A binder for this site on a bacterial Fis family transcriptional regulator faces a mixed surface: helices rich in leucine and valine, interspersed with threonine hydroxyls, charged side chains and short glycine turns. It has to cover nonpolar groups without stranding polar ones away from water. All structures and outcomes here are computed, and none is measured.

Target sequence: MSERHLPPHEVVRAWRQRQLPHPSPPALLDLFERGFQALWRRGRSALGEVTLVVILERVLQRVVQAHPHLSALAVTSEGLRFEGLHPVVAELDPERLEESLVVLVEEWLRVLGALTGEVLSAALREELLAVERPAVEGTRHPR

Starting binder, a 65-residue miniprotein: DDDEDEEDFRELLAFLRFLGQAGLMDEEEVMEAIREFRRARRRGRAAARAVFVRLVRRVLRRVFR

Folding the sequences together gives this model.
């Protein structure tokens, strides 16, 4: 089977299955933040930040329609910023939080694939799958 | 800065190349996009980037239907 035909949901599912089964909400956010950043860096090297910012803004806008809590995320020239979501994460159902983040990554991969004729899809998959499980839960809390 | 203007143009060309590979833009459309960007660049970097942003948004409408 050609790598160009591997659907985004299978990529994200494979990635998620390599992680802890029931992460705390902060660990879940850290995992997806690191995953998104890896995808951002790879996309930026190929397309550039003007292109990626516009694409991500539209992707986020679409996903927010079904998952309004994601409006707390901010798109910047350095990628997707999760700072706005951390204060409210404890109030969210962990399953719904994870579902929404999975949908966001899936949509990001789908749109990047469509815009590039799937040329980047194998590389994006490799970058996502290389993102390790959280090294130490809670270590991303600065002093 | 001249380096920033050239960076923007290289980014536009990379995007247009990918759109061609995806079947989303033909040669005539690519040349028109380049001309529009260059025309806007004479007015300044902000104008050129606005043209680029509008192009990306236009293409995204085709992807999102």
């Amino acid at each position: 089977m050609s790598e160009r035909h591997l659907p985004p949901h299978e990529v994200v599912r494979a990635w998620r299955q390599r992680q802890l089964p029931h992460p705390s909400p902060p660990a879940l956010l850290d995992l997806f933040e690191r995953g998104f950043q890896a995808l951002w860096r790879r996309g930026r090297s190929a397309l550039g930040e003007v292109t990626l910012v516009v694409i991500l803004e539209r992707v986020l806008q679409r996903v927010v329609q079904a998952h309004p809590h994601l409006s707390a995320l901010a798109v910047t020239s350095e990628g997707l910023r999760f700072e706005g979501l951390h204060p409210v994460v404890a109030e969210l159902d962990p399953e719904r939080l994870e579902e929404s983040l999975v949908v966001l990554v899936e949509e990001w991969l789908r749109v990047l694939g469509a815009l590039t004729g799937e040329v980047l899809s194998a590389a994006l998959r490799e970058e996502l799958l290389a993102v390790e499980r959280p090294a130490v839960e809670g270590t991303r809390h600065p002093r | 800065d001249d380096d920033e203007d050239e960076e923007d143009f290289r980014e536009l060309l990379a995007f247009l190349r990918f759109l061609g590979q995806a079947g989303l833009m033909d040669e005539e459309e690519v040349m028109e996009a380049i001309r529009e960007f260059r025309r806007a660049r004479r007015r300044g970097r902000a104008a050129a980037r606005a043209v680029f942003v509008r192009l990306v948004r236009r293409v995204l409408r085709r992807v999102f239907r």

On the binder's first helix, Glu11 hydrogen-bonds to the target's backbone at Glu49 to Thr51, and Phe18 lies against target Ala46, Leu47, Thr116, Val119 and Leu120. The binder's third helix follows the target from Val50 to Arg62. Each mutant is made from, and compared with, the best design so far.

With Glu11→Gln and Ala22→Leu included, the binder is predicted to fall far short of the starting design. No reliable pose emerges. Removing the charge beside the target backbone or crowding target Thr116 with leucine could each be responsible.

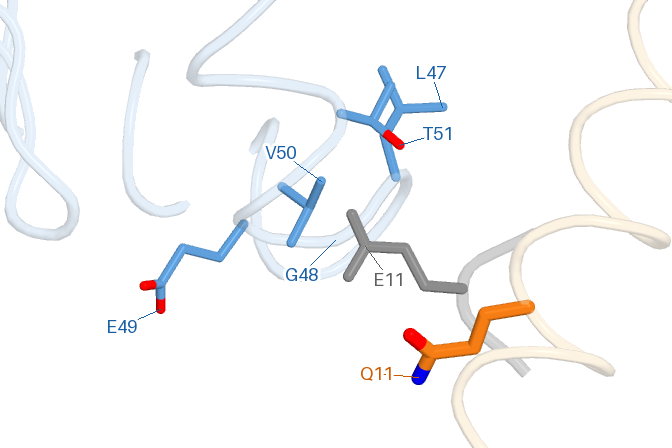
Glu11→Gln beside target Leu47 to Thr51, with the old side chain gray, the new one orange and the target blue. Only one of the repeated predictions is pictured each time, with dashes for its possible hydrogen bonds; some don't hold up in repeat predictions, and the text doesn't count them.

Together, Ala14→Ile, Phe18→Val and Gln21→Glu greatly reduce predicted affinity. Ile14 reaches target Leu47, but Val18 retains only Leu47 and Thr116 of the ring's partners, and Glu21 leaves target Val119. Binder Glu11 also loses its hydrogen bonds to Thr51, suggesting a disturbance along the first helix.

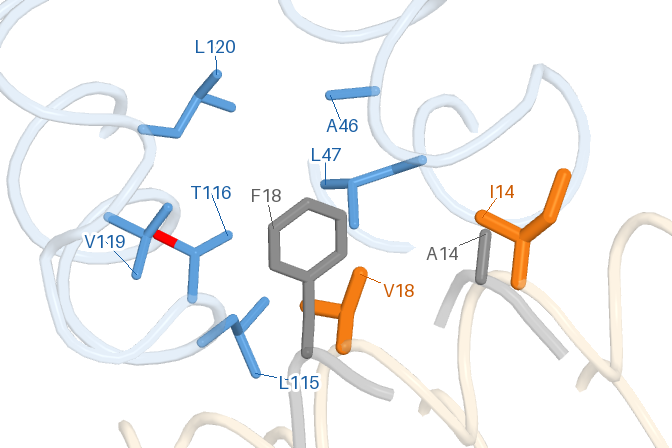
Phe18→Val and Ala14→Ile near target Ala46, Leu47, Thr116 and Val119.

Given Gln21→Met and Val59→Ala, the binder is expected to bind better, and both mutations are carried forward. Position 21 still rests on target Val119, and position 59, on the third helix, still grazes target Leu115. Methionine plausibly suits valine better than an amide does, but neither mutation is tested alone.

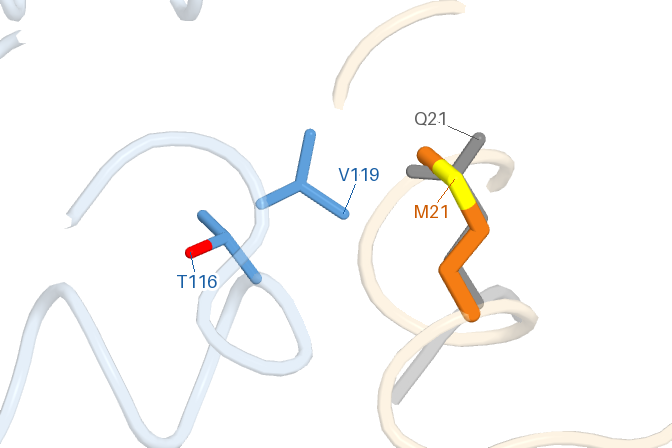
Gln21→Met beside target Thr116 and Val119.

With Glu11→Tyr, Phe18→Asn and Arg49→Met, the binder is predicted to trail the best design so far by a wide margin. Tyr11 covers target Ala46 to Gly48 but makes no backbone hydrogen bond, and Asn18 keeps only target Thr116. Closer contact between Met49 and target Val50 apparently cannot compensate.

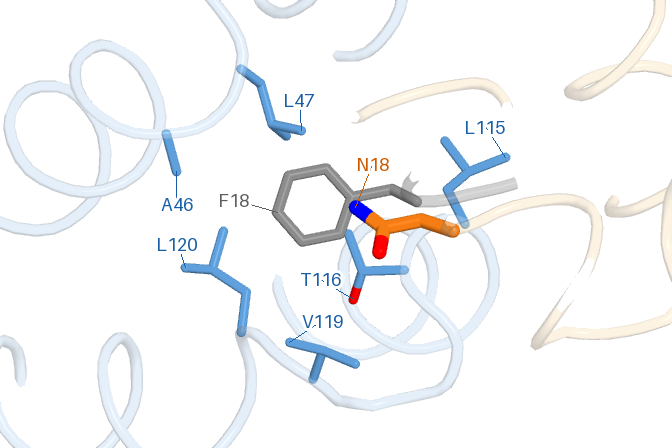
Phe18→Asn among target Leu47, Thr116, Val119 and Leu120.

The Glu11→Asn and Val56→Thr pair is neutral for predicted affinity and is not kept. Asn11 touches target Leu47 and Gly48 without the backbone hydrogen bond, while Thr56 stays on target Val54 and trades Thr51 for Ile55. New contacts, including binder Phe15 with target Leu47, may offset the losses.

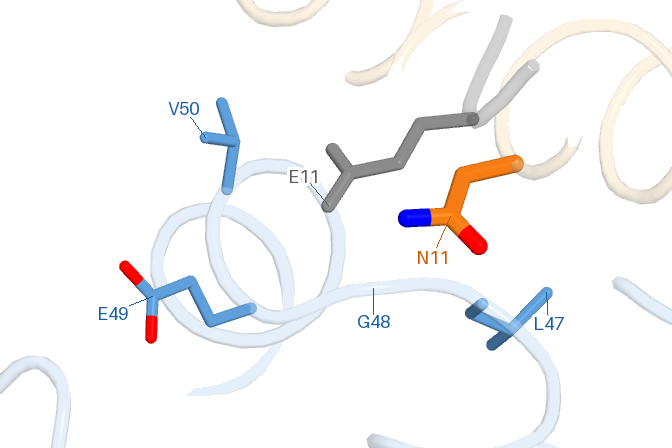
Glu11→Asn beside target Leu47 to Val50.

If the binder receives Glu11→Tyr, Phe18→Gln and Val56→Phe, it is expected to bind far worse. Its placement is uncertain, so any explanation is tentative: the mutations remove a hydrogen-bonding carboxylate, put an amide on a largely nonpolar patch and add bulk near target Thr51 and Val54.

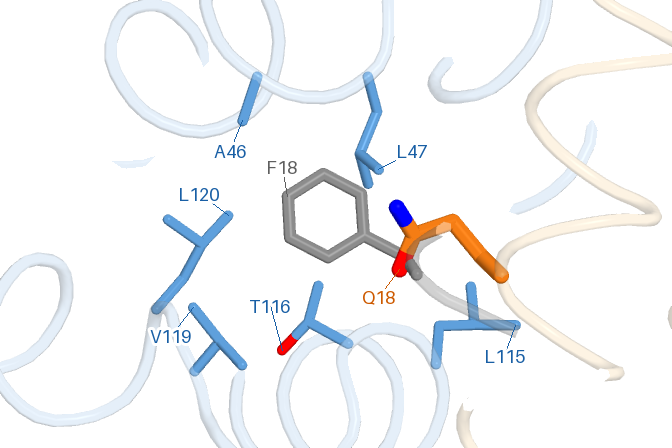
Phe18→Gln with target Ala46, Leu47, Thr116 and Leu120.

A mutant carrying Met21→Phe and Arg38→Glu falls far behind in predicted binding. Phe21 meets target Val119 as methionine does, and position 38, on the second helix, has no stable target contact before or after. The contacts do not explain this loss.

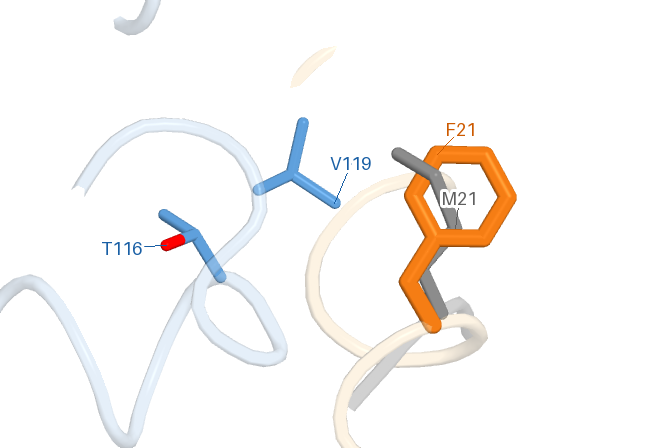
Met21→Phe beside target Thr116 and Val119.

The combination of Asp1→Ser, Asp3→Glu and Phe64→Tyr enhances predicted affinity, and all three are kept. Tyr64 gives up target Val59, stays against Arg58, Arg62 and Val111, and adds a hydrogen bond to target Glu107. Since positions 1 and 3 make no lasting target contact, the new hydroxyl is the likeliest cause, though it is not isolated.

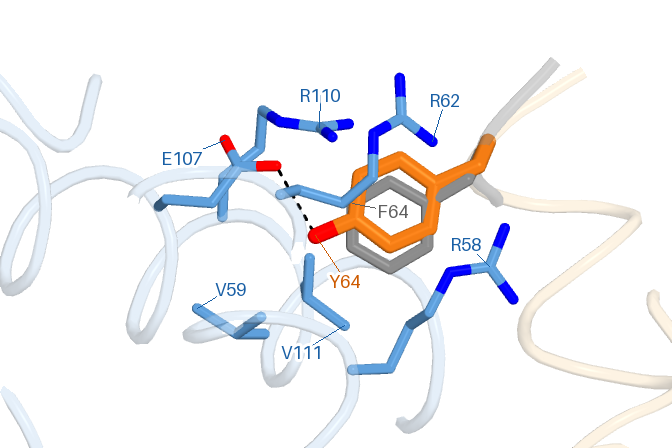
Phe64→Tyr among target Arg58, Arg62, Glu107 and Val111.

Given Glu11→Asn and Val56→Thr on this new background, the binder is expected to bind no differently, and the pair is again set aside. Asn11 loses the hydrogen bonds to target Val50 and Thr51. As before, Thr56 gains target Ile55 and binder Phe15 gains Leu47, possibly compensating.

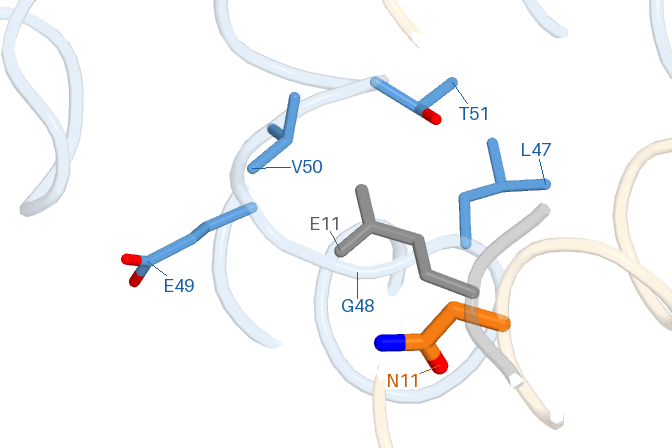
Glu11→Asn beside target Leu47 to Thr51.

With Ala22→Val, Leu60→Ile and Val63→Tyr, the binder is predicted to underperform the best design so far. Positions 22 and 63 keep their partners, but Ile60 loses target Val54, and binder Glu11 loses its hydrogen bond to the Val50 backbone. Added bulk or altered branching may shift how the helices sit.

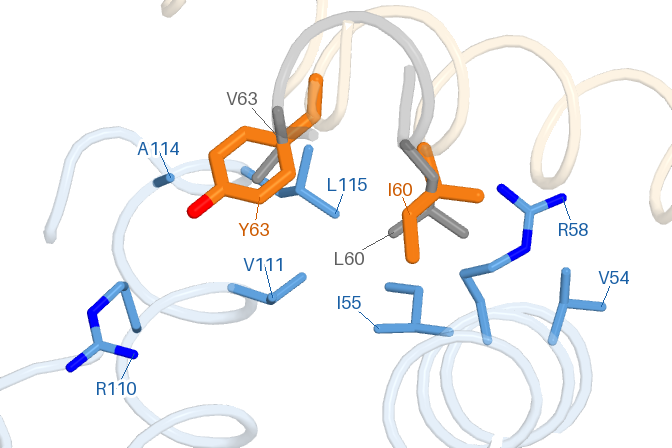
Leu60→Ile and Val63→Tyr near target Val54, Arg58, Val111 and Leu115.

Combining Phe18→Ala, Met21→His and Met31→Gln leaves predicted affinity about the same, and none is retained. Ala18 reaches only target Thr116, His21 stays on target Val119, and position 31 remains outside the interface. Binder Ala22 gains target Leu115, but the contacts hardly explain why losing the ring costs so little here.

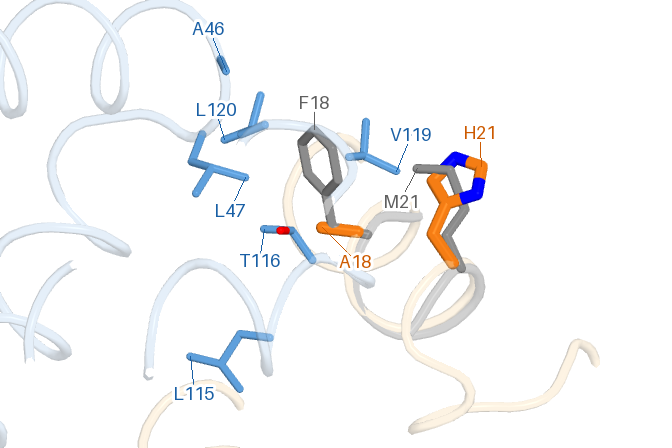
Phe18→Ala and Met21→His near target Leu47, Thr116 and Val119.

If given Leu60→Thr and Arg61→Trp, the binder is expected to bind much as before, so neither is adopted. Thr60 keeps target Arg58 but releases Val54 and Ile55, which gain contacts from binder Arg57 and Val56, respectively. These neighbors may make up the difference, while Trp61, like the arginine, only brushes target Arg58.

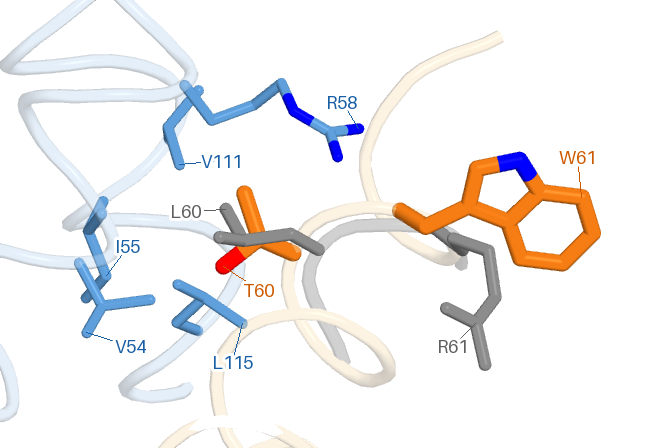
Leu60→Thr and Arg61→Trp near target Val54, Ile55 and Arg58.

With Glu11→Val and Val63→Ala included, predicted binding is far poorer, and no dependable pose is found. The valine side chain cannot accept hydrogen bonds from target Val50 and Thr51, and alanine offers less surface to target Val111, Ala114 and Leu115. Either could contribute.

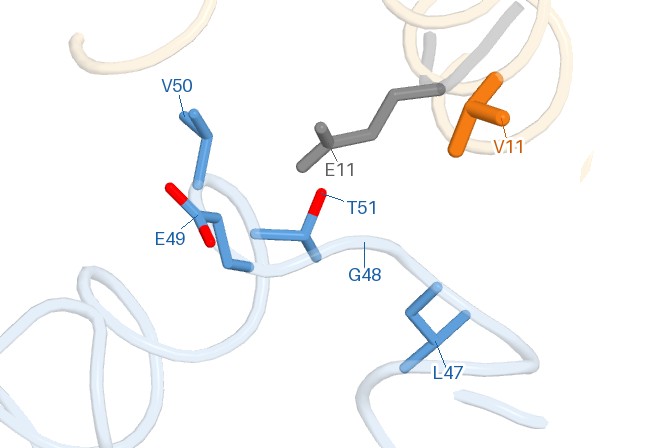
Glu11→Val beside target Leu47 to Thr51.

The Phe18→Val and Tyr64→Asp pair sharply reduces modelled affinity. Val18 again holds only target Leu47 and Thr116. Asp64 forms salt bridges with target Arg58 and Arg62 but gives up Val111 and the Glu107 hydrogen bond. Charge pairing at this site seems insufficient to offset the loss of both rings.

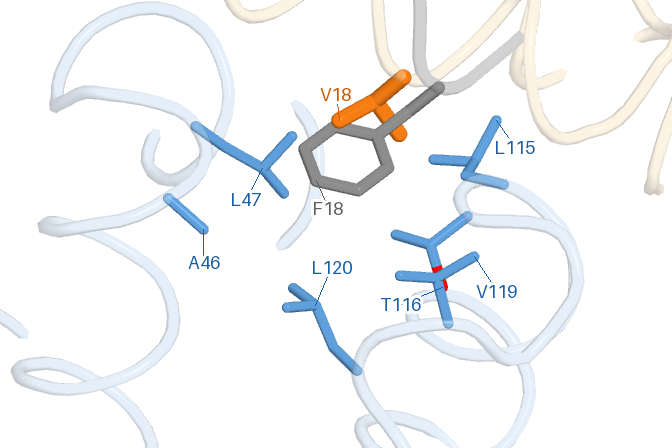
Phe18→Val among target Leu47, Thr116, Val119 and Leu120.

Given Leu19→Met and Arg49→His, the binder is expected to bind about equally well, and neither is kept. Met19 settles against target Leu115 and His49 against target Val50, where the earlier side chains make only glancing contact. Extra packing there appears to add little.

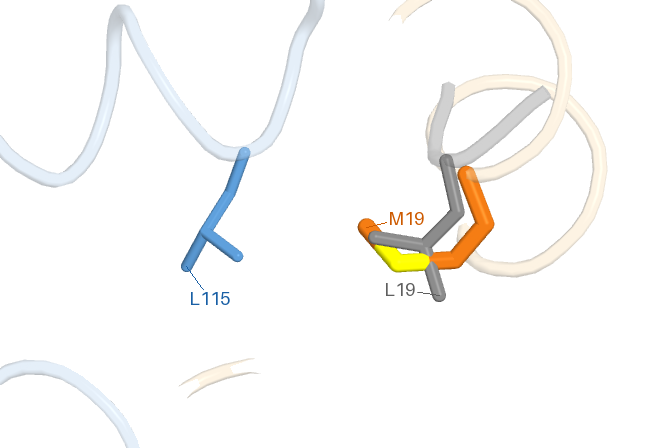
Leu19→Met beside target Leu115.

A mutant with Glu11→Ile and Leu60→Gln is predicted to lag far behind the best design so far, and it cannot be placed reliably. Isoleucine removes the hydrogen-bond acceptor at position 11, and glutamine brings an amide toward target Val54 and Ile55. The tolerance of threonine at position 60 casts more suspicion on Ile11, without settling the matter.

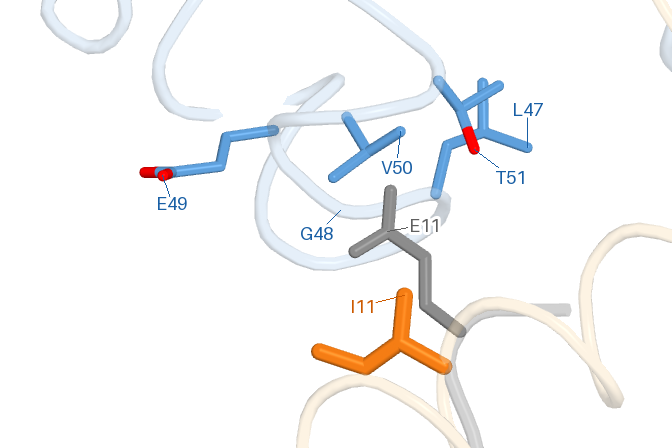
Glu11→Ile, laid onto the earlier design's pose, beside target Leu47 to Thr51.

Together, Phe15→Tyr and Phe18→Ser greatly lower predicted affinity. Tyr15 leaves target Thr51, Ser18 only skims target Leu115 and Thr116, and binder Glu11 loses its hydrogen bond to the Val50 backbone. The first helix appears to loosen over several turns.

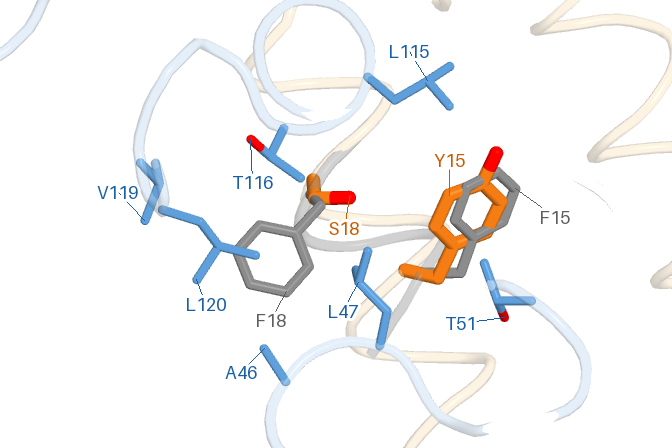
Phe18→Ser and Phe15→Tyr near target Leu47, Thr51, Leu115 and Thr116.

The best design overall carries Asp1→Ser, Asp3→Glu, Gln21→Met, Val59→Ala and Phe64→Tyr. It has a confidently modelled interface and is predicted to bind better than the starting design.

Final sequence: SDEEDEEDFRELLAFLRFLGMAGLMDEEEVMEAIREFRRARRRGRAAARAVFVRLVRRALRRVYR

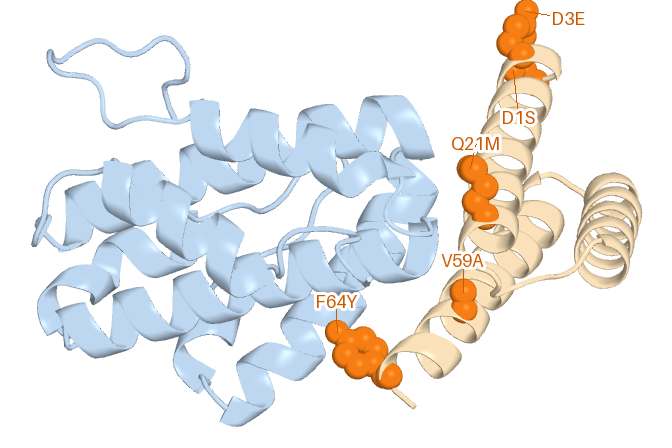
The final complex, with the target pale blue, the binder pale orange and the side chains that differ from the start as orange spheres.

On the binder's first helix, the predictions favor glutamate at position 11, where it can accept hydrogen bonds from target Val50 and Thr51 at the start of a helix. Asparagine is tolerated, whereas glutamine, tyrosine, valine and isoleucine appear only in much poorer mutants, always alongside other mutations. Phe15 on target Thr51, Met21 on target Val119 and a small residue at position 22 are the best-supported choices. Phenylalanine is the safest at position 18, spanning the target from Leu47 to Leu120: mutants with valine, asparagine, glutamine or serine fare badly, although one with alanine shows that the ring is not indispensable.

On the third helix, the predictions favor nonpolar side chains at positions 52, 53, 56, 60 and 63 against target Val50, Val54, Ile55, Val111 and Leu115, with threonine tolerated at 56 or 60. At position 64 they favor tyrosine, which lies against the target's arginines while hydrogen-bonding to its Glu107. They argue against hydrophobic replacements for Glu11, and against giving up the rings at both 18 and 64 in exchange for salt bridges.